# Side-chain recognition between a nanobody and ClpS

The target is the bacterial ATP-dependent Clp protease adapter protein ClpS.

Target sequence: MSTEQPAVTVRPAVSFAVASDEELERPYRVIVQNDDVTPMDFVVIVLRVFFGLDLARAEQVMLTAHYEGRALVTVLPLQEAQERVYQAHHAAREAGYPLTFYLEPDEQ

Starting nanobody, numbered sequentially rather than by an antibody scheme: EVQLVESGGGLVQPGRSLTLSCAASGFTSSIDLMGWYRQAPGKQRELVAAIMPGITIYADSVKGRFTISRDNAKNSIYLQMNSLRPEDTALYYCAAIDFKNVKWYWGQGTQVTVSS

Modelled complex:
């Protein structure tokens, strides 16, 4: 089998996943999604550590997610939001929890 | 029994440097994250810096000036604080978090005062 895979082929197929410098600075809403496994106190830890919320705000966000299914955590430039969400997901998976965040453009 | 013992606080002039240390003992399970929080009079306790495998986190107000590090052999973390400003004045707490048991551990705090 000829594996003439173009290992050095530079394809722009990833370009749609690579945001421009201008897009990386645009504000995005960080949304936390409720799940029935992750302890509420762990959600509060993640919000405080990775998103810098104080205790009162983190508890408010956690409760909103619990009762309404999702909650706005904060608004951050896309690059920072991606980094913080990656860190939060890493911490949650290390602890064995499915806690999930996602990003929406802040269309204001 | 879990203990976090901070040291290295003191009085320093603006623009100078200080290194905080925190020694951890008494942990029988893995500690997922360790870090530094601070609380100035009349303010809420806020994150300064935290470290876990593969990740370091800094408050925006200290990025570029403070560096957190960990010495696994001594079971200790450090905070190198450069270019200190009066607004860095606070009681600095070492913190450790056990994600699995969802538990915070705190030290007694070490005072940092930045004043002329």
């Amino acid at each position: 089998m000829s594996t003439e895979q173009p290992a050095v082929t530079v394809r722009p197929a990833v370009s749609f996943a690579v945001a421009s410098d201008e897009e990386l600075e645009r504000p995005y809403r960080v949304i936390v999604q409720n799940d029935d496994v992750t302890p509420m106190d762990f959600v509060v830890i993640v919000l405080r550590v990775f998103f810098g919320l104080d205790l009162a705000r983190a508890e408010q966000v956690m409760l909103t997610a619990h009762y309404e299914g999702r909650a706005l955590v904060t608004v951050l430039p896309l690059q920072e939001a991606q980094e913080r969400v990656y860190q939060a997901h890493h911490a949650a998976r290390e602890a064995g929890y499915p806690l999930t965040f996602y990003l929406e453009p802040d269309e204001q | 029994e879990v203990q976090l013992v901070e040291s290295g606080g003191g009085l320093v002039q603006p623009g100078r440097s200080l290194t905080l240390s925190c020694a951890a003992s008494g942990f029988t399970s893995s500690i997922d994250l360790m870090g530094w929080y601070r609380q100035a009079p009349g303010k809420q306790r806020e994150l300064v810096a935290a470290i876990m495998p593969g990740i370091t986190i800094y408050a925006d107000s200290v990025k570029g000036r403070f560096t957190i590090s960990r010495d696994n052999a001594k079971n200790s973390i450090y905070l190198q604080m450069n270019s200190l400003r009066p607004e860095d004045t606070a009681l600095y707490y070492c913190a450790a978090i056990d994600f699995k048991n969802v538990k915070w551990y705190w030290g007694q705090g070490t005072q940092v005062t930045v004043s002329s």

All structures are computed, and every outcome comes from comparing predicted interfaces rather than from measurement.

## CDR1, CDR2 and the phenyl ring of CDR3

The first variant carries p.Leu33Tyr in CDR1, where the binder's leucine only grazes target Val49 and Phe50. It is predicted to bind much worse than the starting sequence, which remains the working design. The variant has no reliable modelled position on ClpS, so the tyrosine's contacts are unknown. A long, rigid phenol may be too much for the space beside these two nonpolar residues.

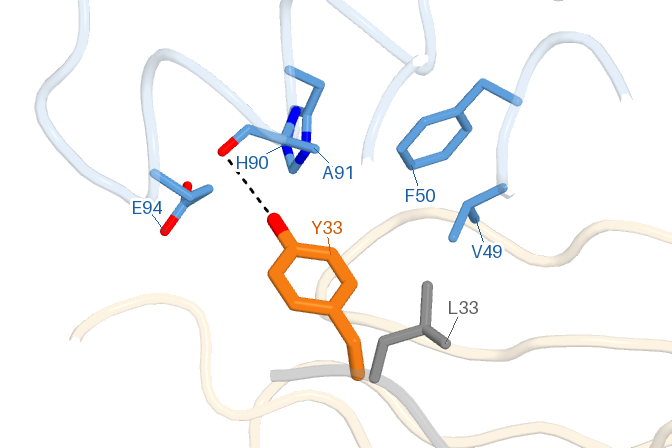
The p.Leu33Tyr site, with the old side chain in gray, the new one in orange, and target Val49, Phe50, His90, Ala91 and Glu94 in blue. Here and below, any dashes link polar atoms that lie close in one sampled model; the description keeps to bonds found in a majority of the models.

The substitutions p.Pro53Asn and p.Phe99Tyr come together. In CDR2, Pro53 brushes target His90, while Phe99 of CDR3 rests against target Phe42, Ala91 and Ala95. Benchmarked against the working design, this variant ranks far lower for predicted binding. No dependable complex emerges. Losing proline could loosen CDR2, and the added hydroxyl could disturb a nonpolar contact, but this pair cannot separate the effects.

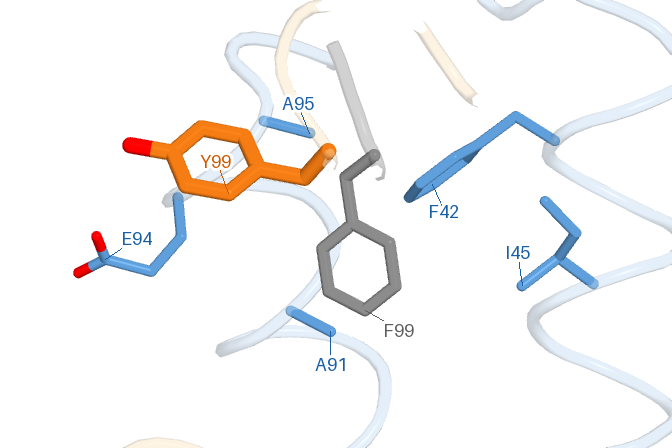
The p.Phe99Tyr substitution laid onto the earlier design's pose, near target Phe42, Ala91 and Ala95.

Another pair, p.Leu33Val and p.Ile55Val, shortens two binder side chains. Leu33 lies at the edge of target Val49 and Phe50, and Ile55 of CDR2 leans on target Gln87 and His90. For predicted binding, the combination is strongly detrimental, and the binder's placement becomes uncertain. Valine may fall short of the target at either position or at both.

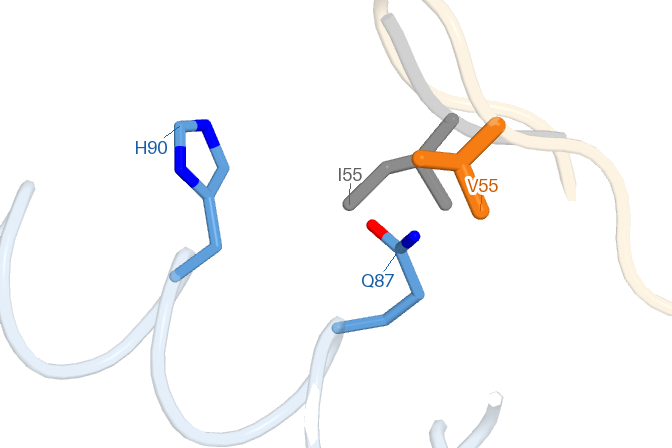
The p.Ile55Val substitution beside target Gln87 and His90.

In CDR2, p.Ile57Phe replaces an isoleucine that sits against target Phe50. This form of the binder is expected to grip ClpS far less tightly, and it cannot be placed with confidence. Although two phenyl rings can associate favorably, they need room to meet at a suitable angle, which this site may not offer.

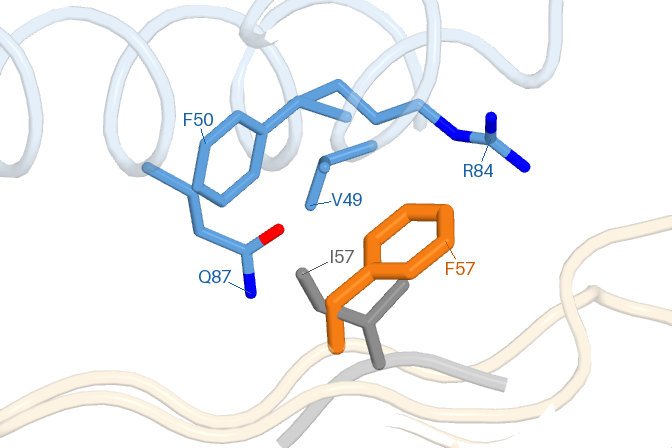
The p.Ile57Phe substitution with target Val49, Phe50, Arg84 and Gln87.

On its own, p.Phe99Tyr adds just a hydroxyl to the binder ring that meets target Phe42, Ala91 and Ala95. The prediction is that this variant should bind much less tightly than the working design. It yields no trustworthy complex, so this substitution suffices for a large loss even with binder Pro53 intact. A likely cause is the cost of taking a hydroxyl out of water without supplying a hydrogen-bond partner.

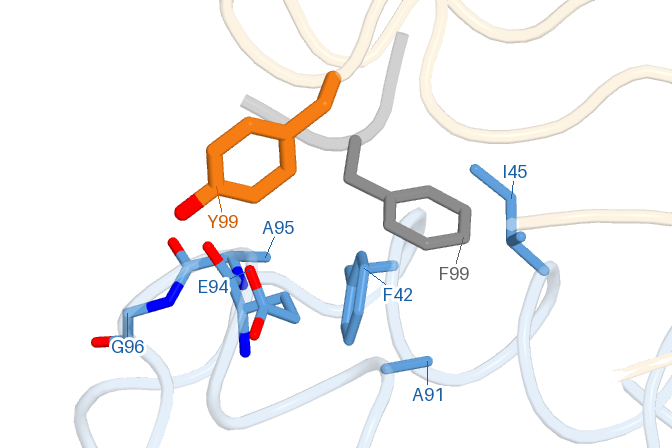
The single p.Phe99Tyr variant laid onto the earlier design's pose, near target Phe42, Ala91, Ala95 and Gly96.

## Loop contacts and their polar surroundings

The substitution p.Asn101Ser changes a CDR3 residue that has no persistent contact with ClpS. The sequence containing it is predicted to bind more tightly and becomes the working design. Ser101 makes no lasting contact either, so contacts do not explain the gain. An effect on loop shape is one possibility.

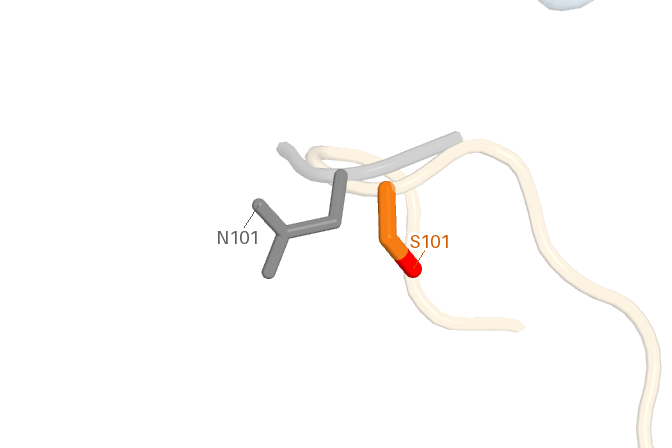
The p.Asn101Ser substitution, with no target residue close enough to be drawn.

With p.Ile55Glu, a carboxylate replaces the CDR2 hydrocarbon that lies along target Gln87 and His90. The variant binds much worse in the prediction, and no credible arrangement is found for it. Glutamine and histidine are polar, but their methylene groups and ring faces also provide packing surfaces. Isoleucine probably uses these, whereas glutamate would have to shed water to sit there.

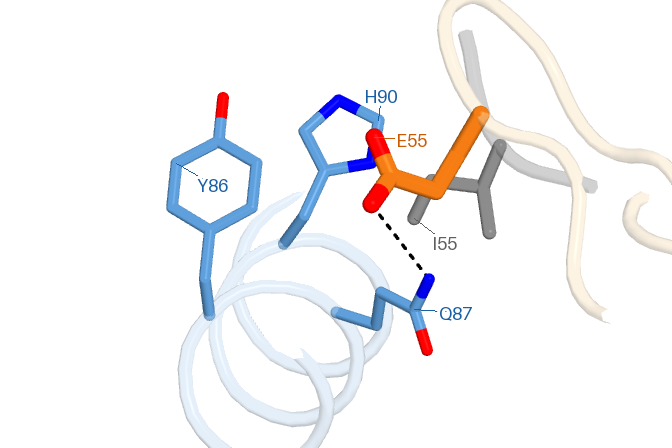
The p.Ile55Glu substitution beside target Tyr86, Gln87 and His90.

Two CDR3 substitutions, p.Ile97Phe and p.Lys100Val, are made together. Ile97 contacts target Ile45, and Lys100 forms a hydrogen bond to the backbone of target Ala95. Against the working design, this variant ranks far lower for computed binding. Its geometry is too uncertain for new contacts to be read. Crowding by the ring or removal of the lysine could contribute, and neither can be singled out.

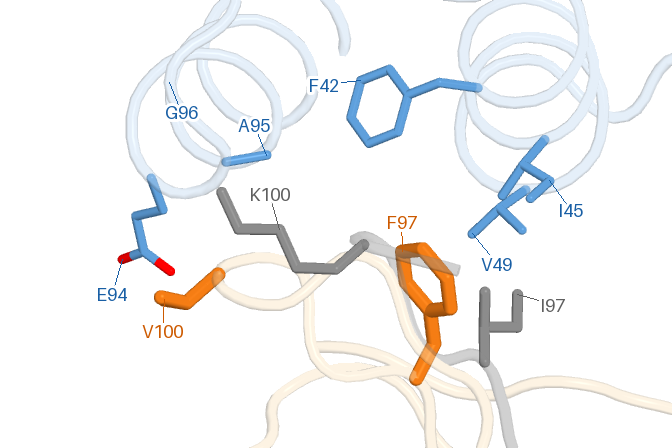
The p.Ile97Phe and p.Lys100Val substitutions with target Phe42, Ile45, Val49 and Ala95.

In CDR1, p.Asp32Asn turns an acid with no regular target partner into a neutral amide of similar size. As far as predicted binding goes, it is beneficial, and it joins p.Asn101Ser in the working design. Asn32 lightly touches target Glu94. Elsewhere, binder Val102 gains contact with target Phe42, while binder Lys100 loses its hydrogen bond to target Ala95. Removing a negative charge near Glu94 plausibly relieves repulsion, and the lost hydrogen bond appears dispensable here.

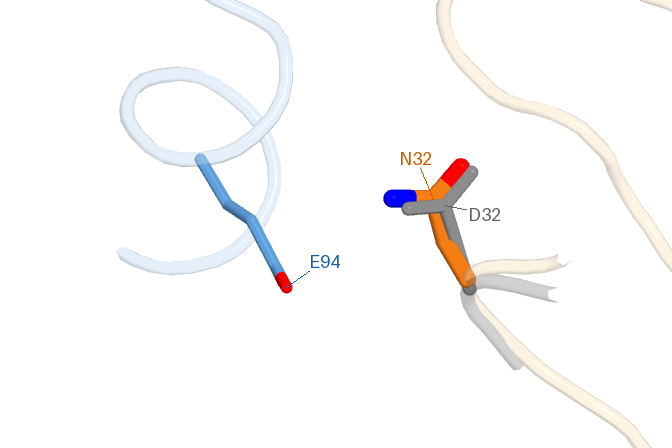
The p.Asp32Asn substitution next to target Glu94.

## The surface around target Ile45, Phe50 and Ala91

The substitution p.Trp104Ile removes a CDR3 indole that lies across target Ile45 and Arg48. This form of the binder is modelled as gripping less tightly. Ile104 keeps the contact with Ile45 but not with Arg48, suggesting that the breadth of tryptophan matters. Binder Met52 gains contact with target Glu94, and the backbone of binder Pro53 forms a hydrogen bond to target His90, but these do not compensate.

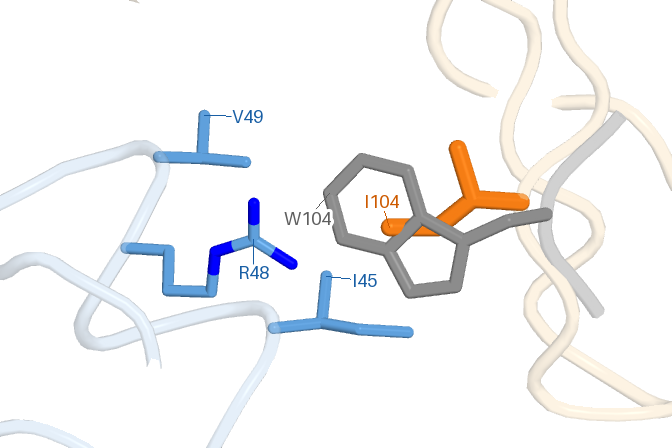
The p.Trp104Ile substitution with target Ile45, Arg48 and Val49.

In CDR2, p.Ile57Trp enlarges a side chain that now meets both Val49 and Phe50 of the target. The variant is expected to bind far less tightly than the working design. Trp57 retains only Phe50, and CDR3 suffers too: Phe99 parts from target Ala91, and Val102 from target Phe42. These remote losses suggest that the bulky ring shifts how the whole binder sits.

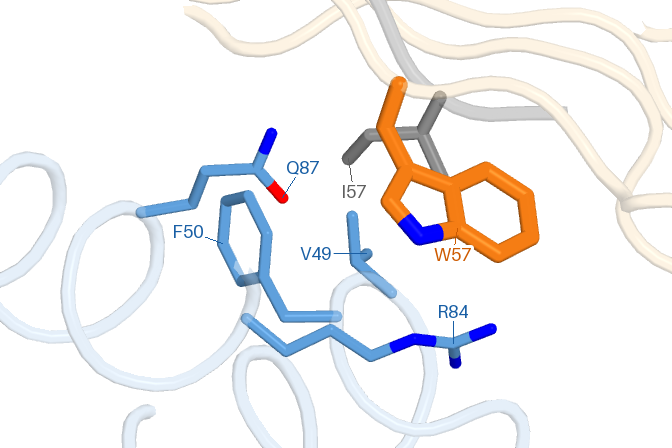
The p.Ile57Trp substitution with target Val49, Phe50, Arg84 and Gln87.

Also in CDR2, p.Met52His replaces a methionine resting on target Ala91. The sequence containing it is predicted to bind much more loosely, with no well-defined placement. Methionine is flexible and largely nonpolar, so it can mold itself over an alanine methyl group. A rigid, polar imidazole probably cannot do the same.

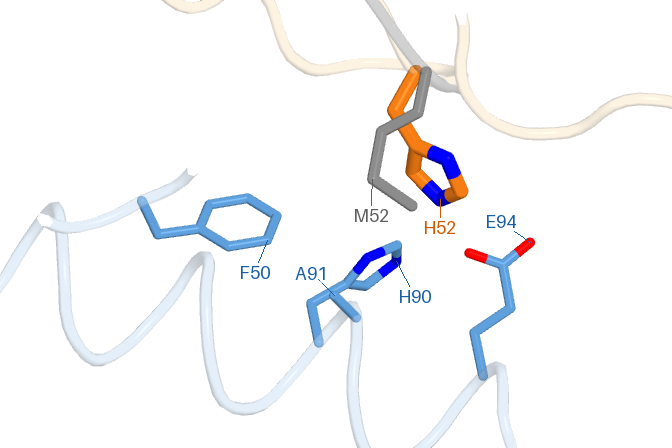
The p.Met52His variant laid onto the earlier design's pose, with target Phe50, His90, Ala91 and Glu94.

The next variant combines p.Leu33Ile in CDR1 with p.Val102Leu in CDR3. Leu33 makes only glancing contact with target Val49 and Phe50, while Val102 lies against target Pro39, Asp41 and Phe42. Compared with the working design, it ranks higher for predicted binding, and both substitutions are carried forward.

Ile33 now sits firmly against Val49 and Phe50, and Leu102 keeps the partners of valine while also reaching target Ile45. Binder Met52 gains contact with Phe50 as well. Moving a branch at one position and adding a carbon at the other seems to improve the nonpolar fit, although the share due to each is unknown.

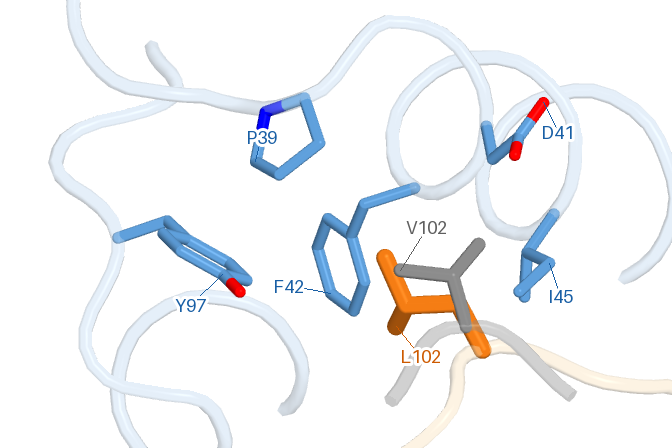
The p.Val102Leu substitution among target Pro39, Asp41, Phe42, Ile45 and Tyr97.

## CDR3 and the target helix from Asp41 to Phe50

The substitution p.Asp98Ser removes a charge from a CDR3 residue that does not consistently touch ClpS. For computed binding it is beneficial, and it enters the working design. Ser98 likewise has no steady partner, although Gln44 of the binder framework now meets target Asp54. Local contacts do not account for the gain, which might reflect loop conformation or weaker long-range repulsion from acidic target residues.

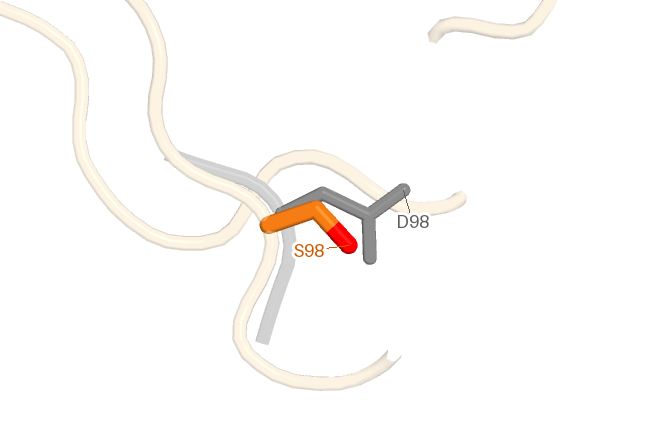
The p.Asp98Ser substitution, with no target residue near enough to be shown.

With p.Phe99Trp, a larger ring replaces the CDR3 phenylalanine, which at this stage contacts target Phe42 and Ala95. This form of the binder is predicted to grip less tightly. Trp99 keeps both partners and adds target Ile45, but binder Ile33 loses its hold on target Val49. The extra bulk may win a local contact at the expense of the neighboring loop's fit.

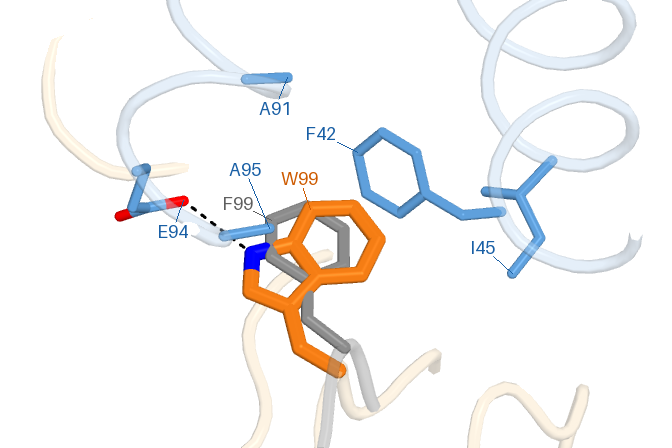
The p.Phe99Trp substitution with target Phe42, Ile45, Ala91, Glu94 and Ala95.

The substitution p.Ile57Phe recurs in the present working design, where the isoleucine still rests on target Phe50. The variant is expected to bind less tightly, though the loss is smaller than before. This time a complex can be modelled, in which Phe57 merely skims target Val49, Phe50 and Gln87, and binder Ile33 loses Val49. The backbone of binder Pro53 gains a hydrogen bond to target His90, and binder Lys63 is no longer near the like charge of target Arg84. Poorer nonpolar packing apparently outweighs both changes.

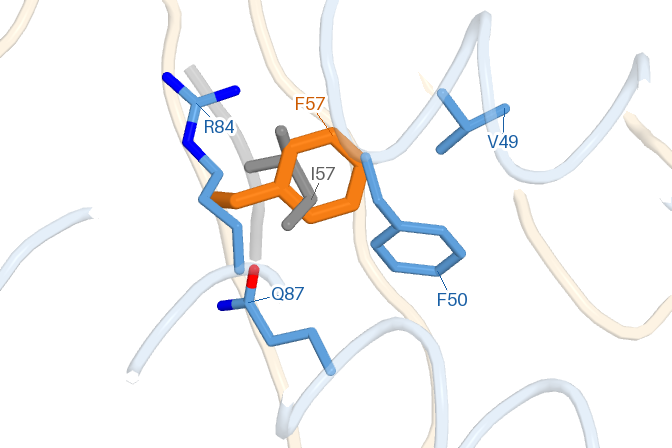
The p.Ile57Phe substitution beside target Val49, Phe50, Arg84 and Gln87.

In CDR3, p.Trp104Glu puts an acid in place of the indole that covers target Ile45 and Arg48. The sequence containing it is computed to bind more loosely. Glu104 forms a salt bridge with Arg48 but gives up the packing against both residues. An ion pair competing with water probably returns less than the broad ring contact it replaces.

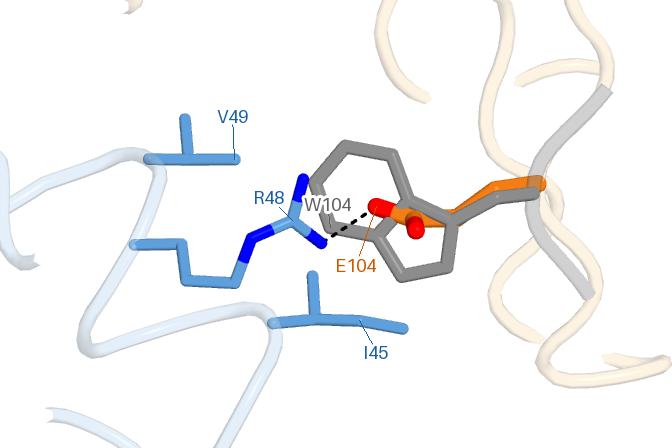
The p.Trp104Glu substitution with target Ile45, Arg48 and Val49.

At the same position, p.Trp104Met exchanges the ring on target Ile45 and Arg48 for a flexible nonpolar chain. The variant is predicted to bind worse. Met104 only brushes Arg48, and both Ile33 and framework Leu47 of the binder lose contact with target Val49. Taken with the isoleucine and glutamate variants, this suggests that the site favors a wide, flat side chain over hydrophobicity or opposite charge alone.

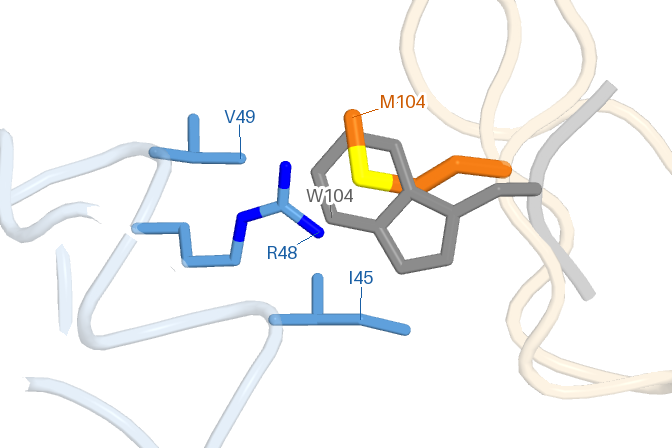
The p.Trp104Met substitution with target Ile45, Arg48 and Val49.

In CDR1, p.Ile33Met replaces the branched side chain seated on target Val49 and Phe50 with an unbranched one. Benchmarked against the working design, the variant ranks lower for predicted binding. Met33 keeps both partners, and binder Ile55 even gains contact with Phe50, so the contacts do not explain the loss. Methionine may pay more to immobilize its flexible chain.

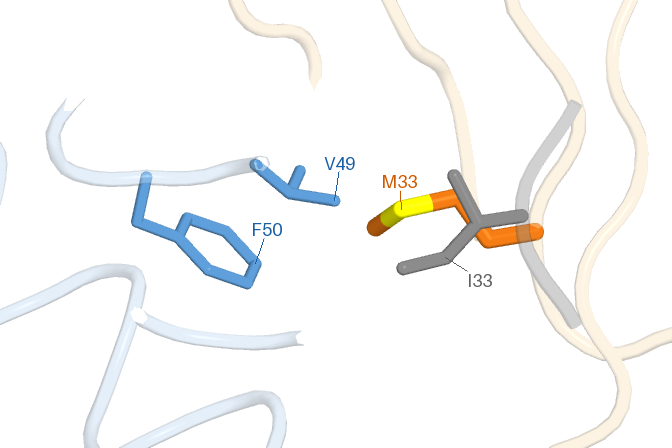
The p.Ile33Met substitution against target Val49 and Phe50.

## The interface as a whole

The best design carries p.Asp32Asn, p.Leu33Ile, p.Asp98Ser, p.Asn101Ser and p.Val102Leu. It ranks far above the starting nanobody for predicted binding, and its interface is modelled with confidence.

Final sequence: EVQLVESGGGLVQPGRSLTLSCAASGFTSSINIMGWYRQAPGKQRELVAAIMPGITIYADSVKGRFTISRDNAKNSIYLQMNSLRPEDTALYYCAAISFKSLKWYWGQGTQVTVSS

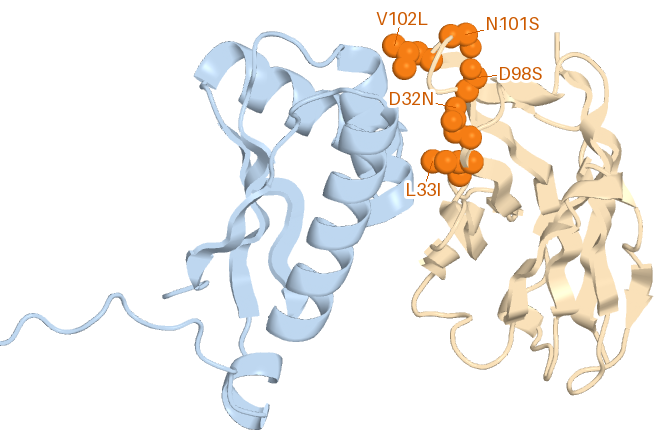
The whole final complex, with ClpS in pale blue, the binder in pale orange and the side chains that differ from the start as orange spheres.

The predictions favor a binder that covers target Phe42, Ile45, Val49 and Phe50 with closely fitted nonpolar side chains. Binder Ile33 and Ile57, helped by framework Leu47, serve the Val49 and Phe50 patch. Binder Ile97 and Leu102 meet Ile45, with Leu102 extending to target Pro39, Asp41 and Phe42, although Ile33 and Leu102 improve on their predecessors only as a tested pair. Along the other contacted helix, the models favor flexible Met52 on target Ala91 and nonpolar Ile55 on target Gln87 and His90.

Two binder positions favor particular rings: phenylalanine at 99, against target Phe42 and Ala95, and tryptophan at 104, spanning target Ile45 and Arg48. Around these contacts, small neutral polar residues are preferred, with asparagine at binder position 32 and serine at 98 and 101. Framework Asp60 and Lys63 remain near the like charges of target Glu80 and Arg84, respectively, and no variant tests replacing them.

The predictions disfavor aromatic bulk at binder position 57, tyrosine or methionine at 33, histidine at 52, glutamate at 55, a hydroxyl or larger ring at 99, and each smaller replacement tried at 104. On this surface, they reward modest changes of shape and charge that leave the neighboring nonpolar contacts in place.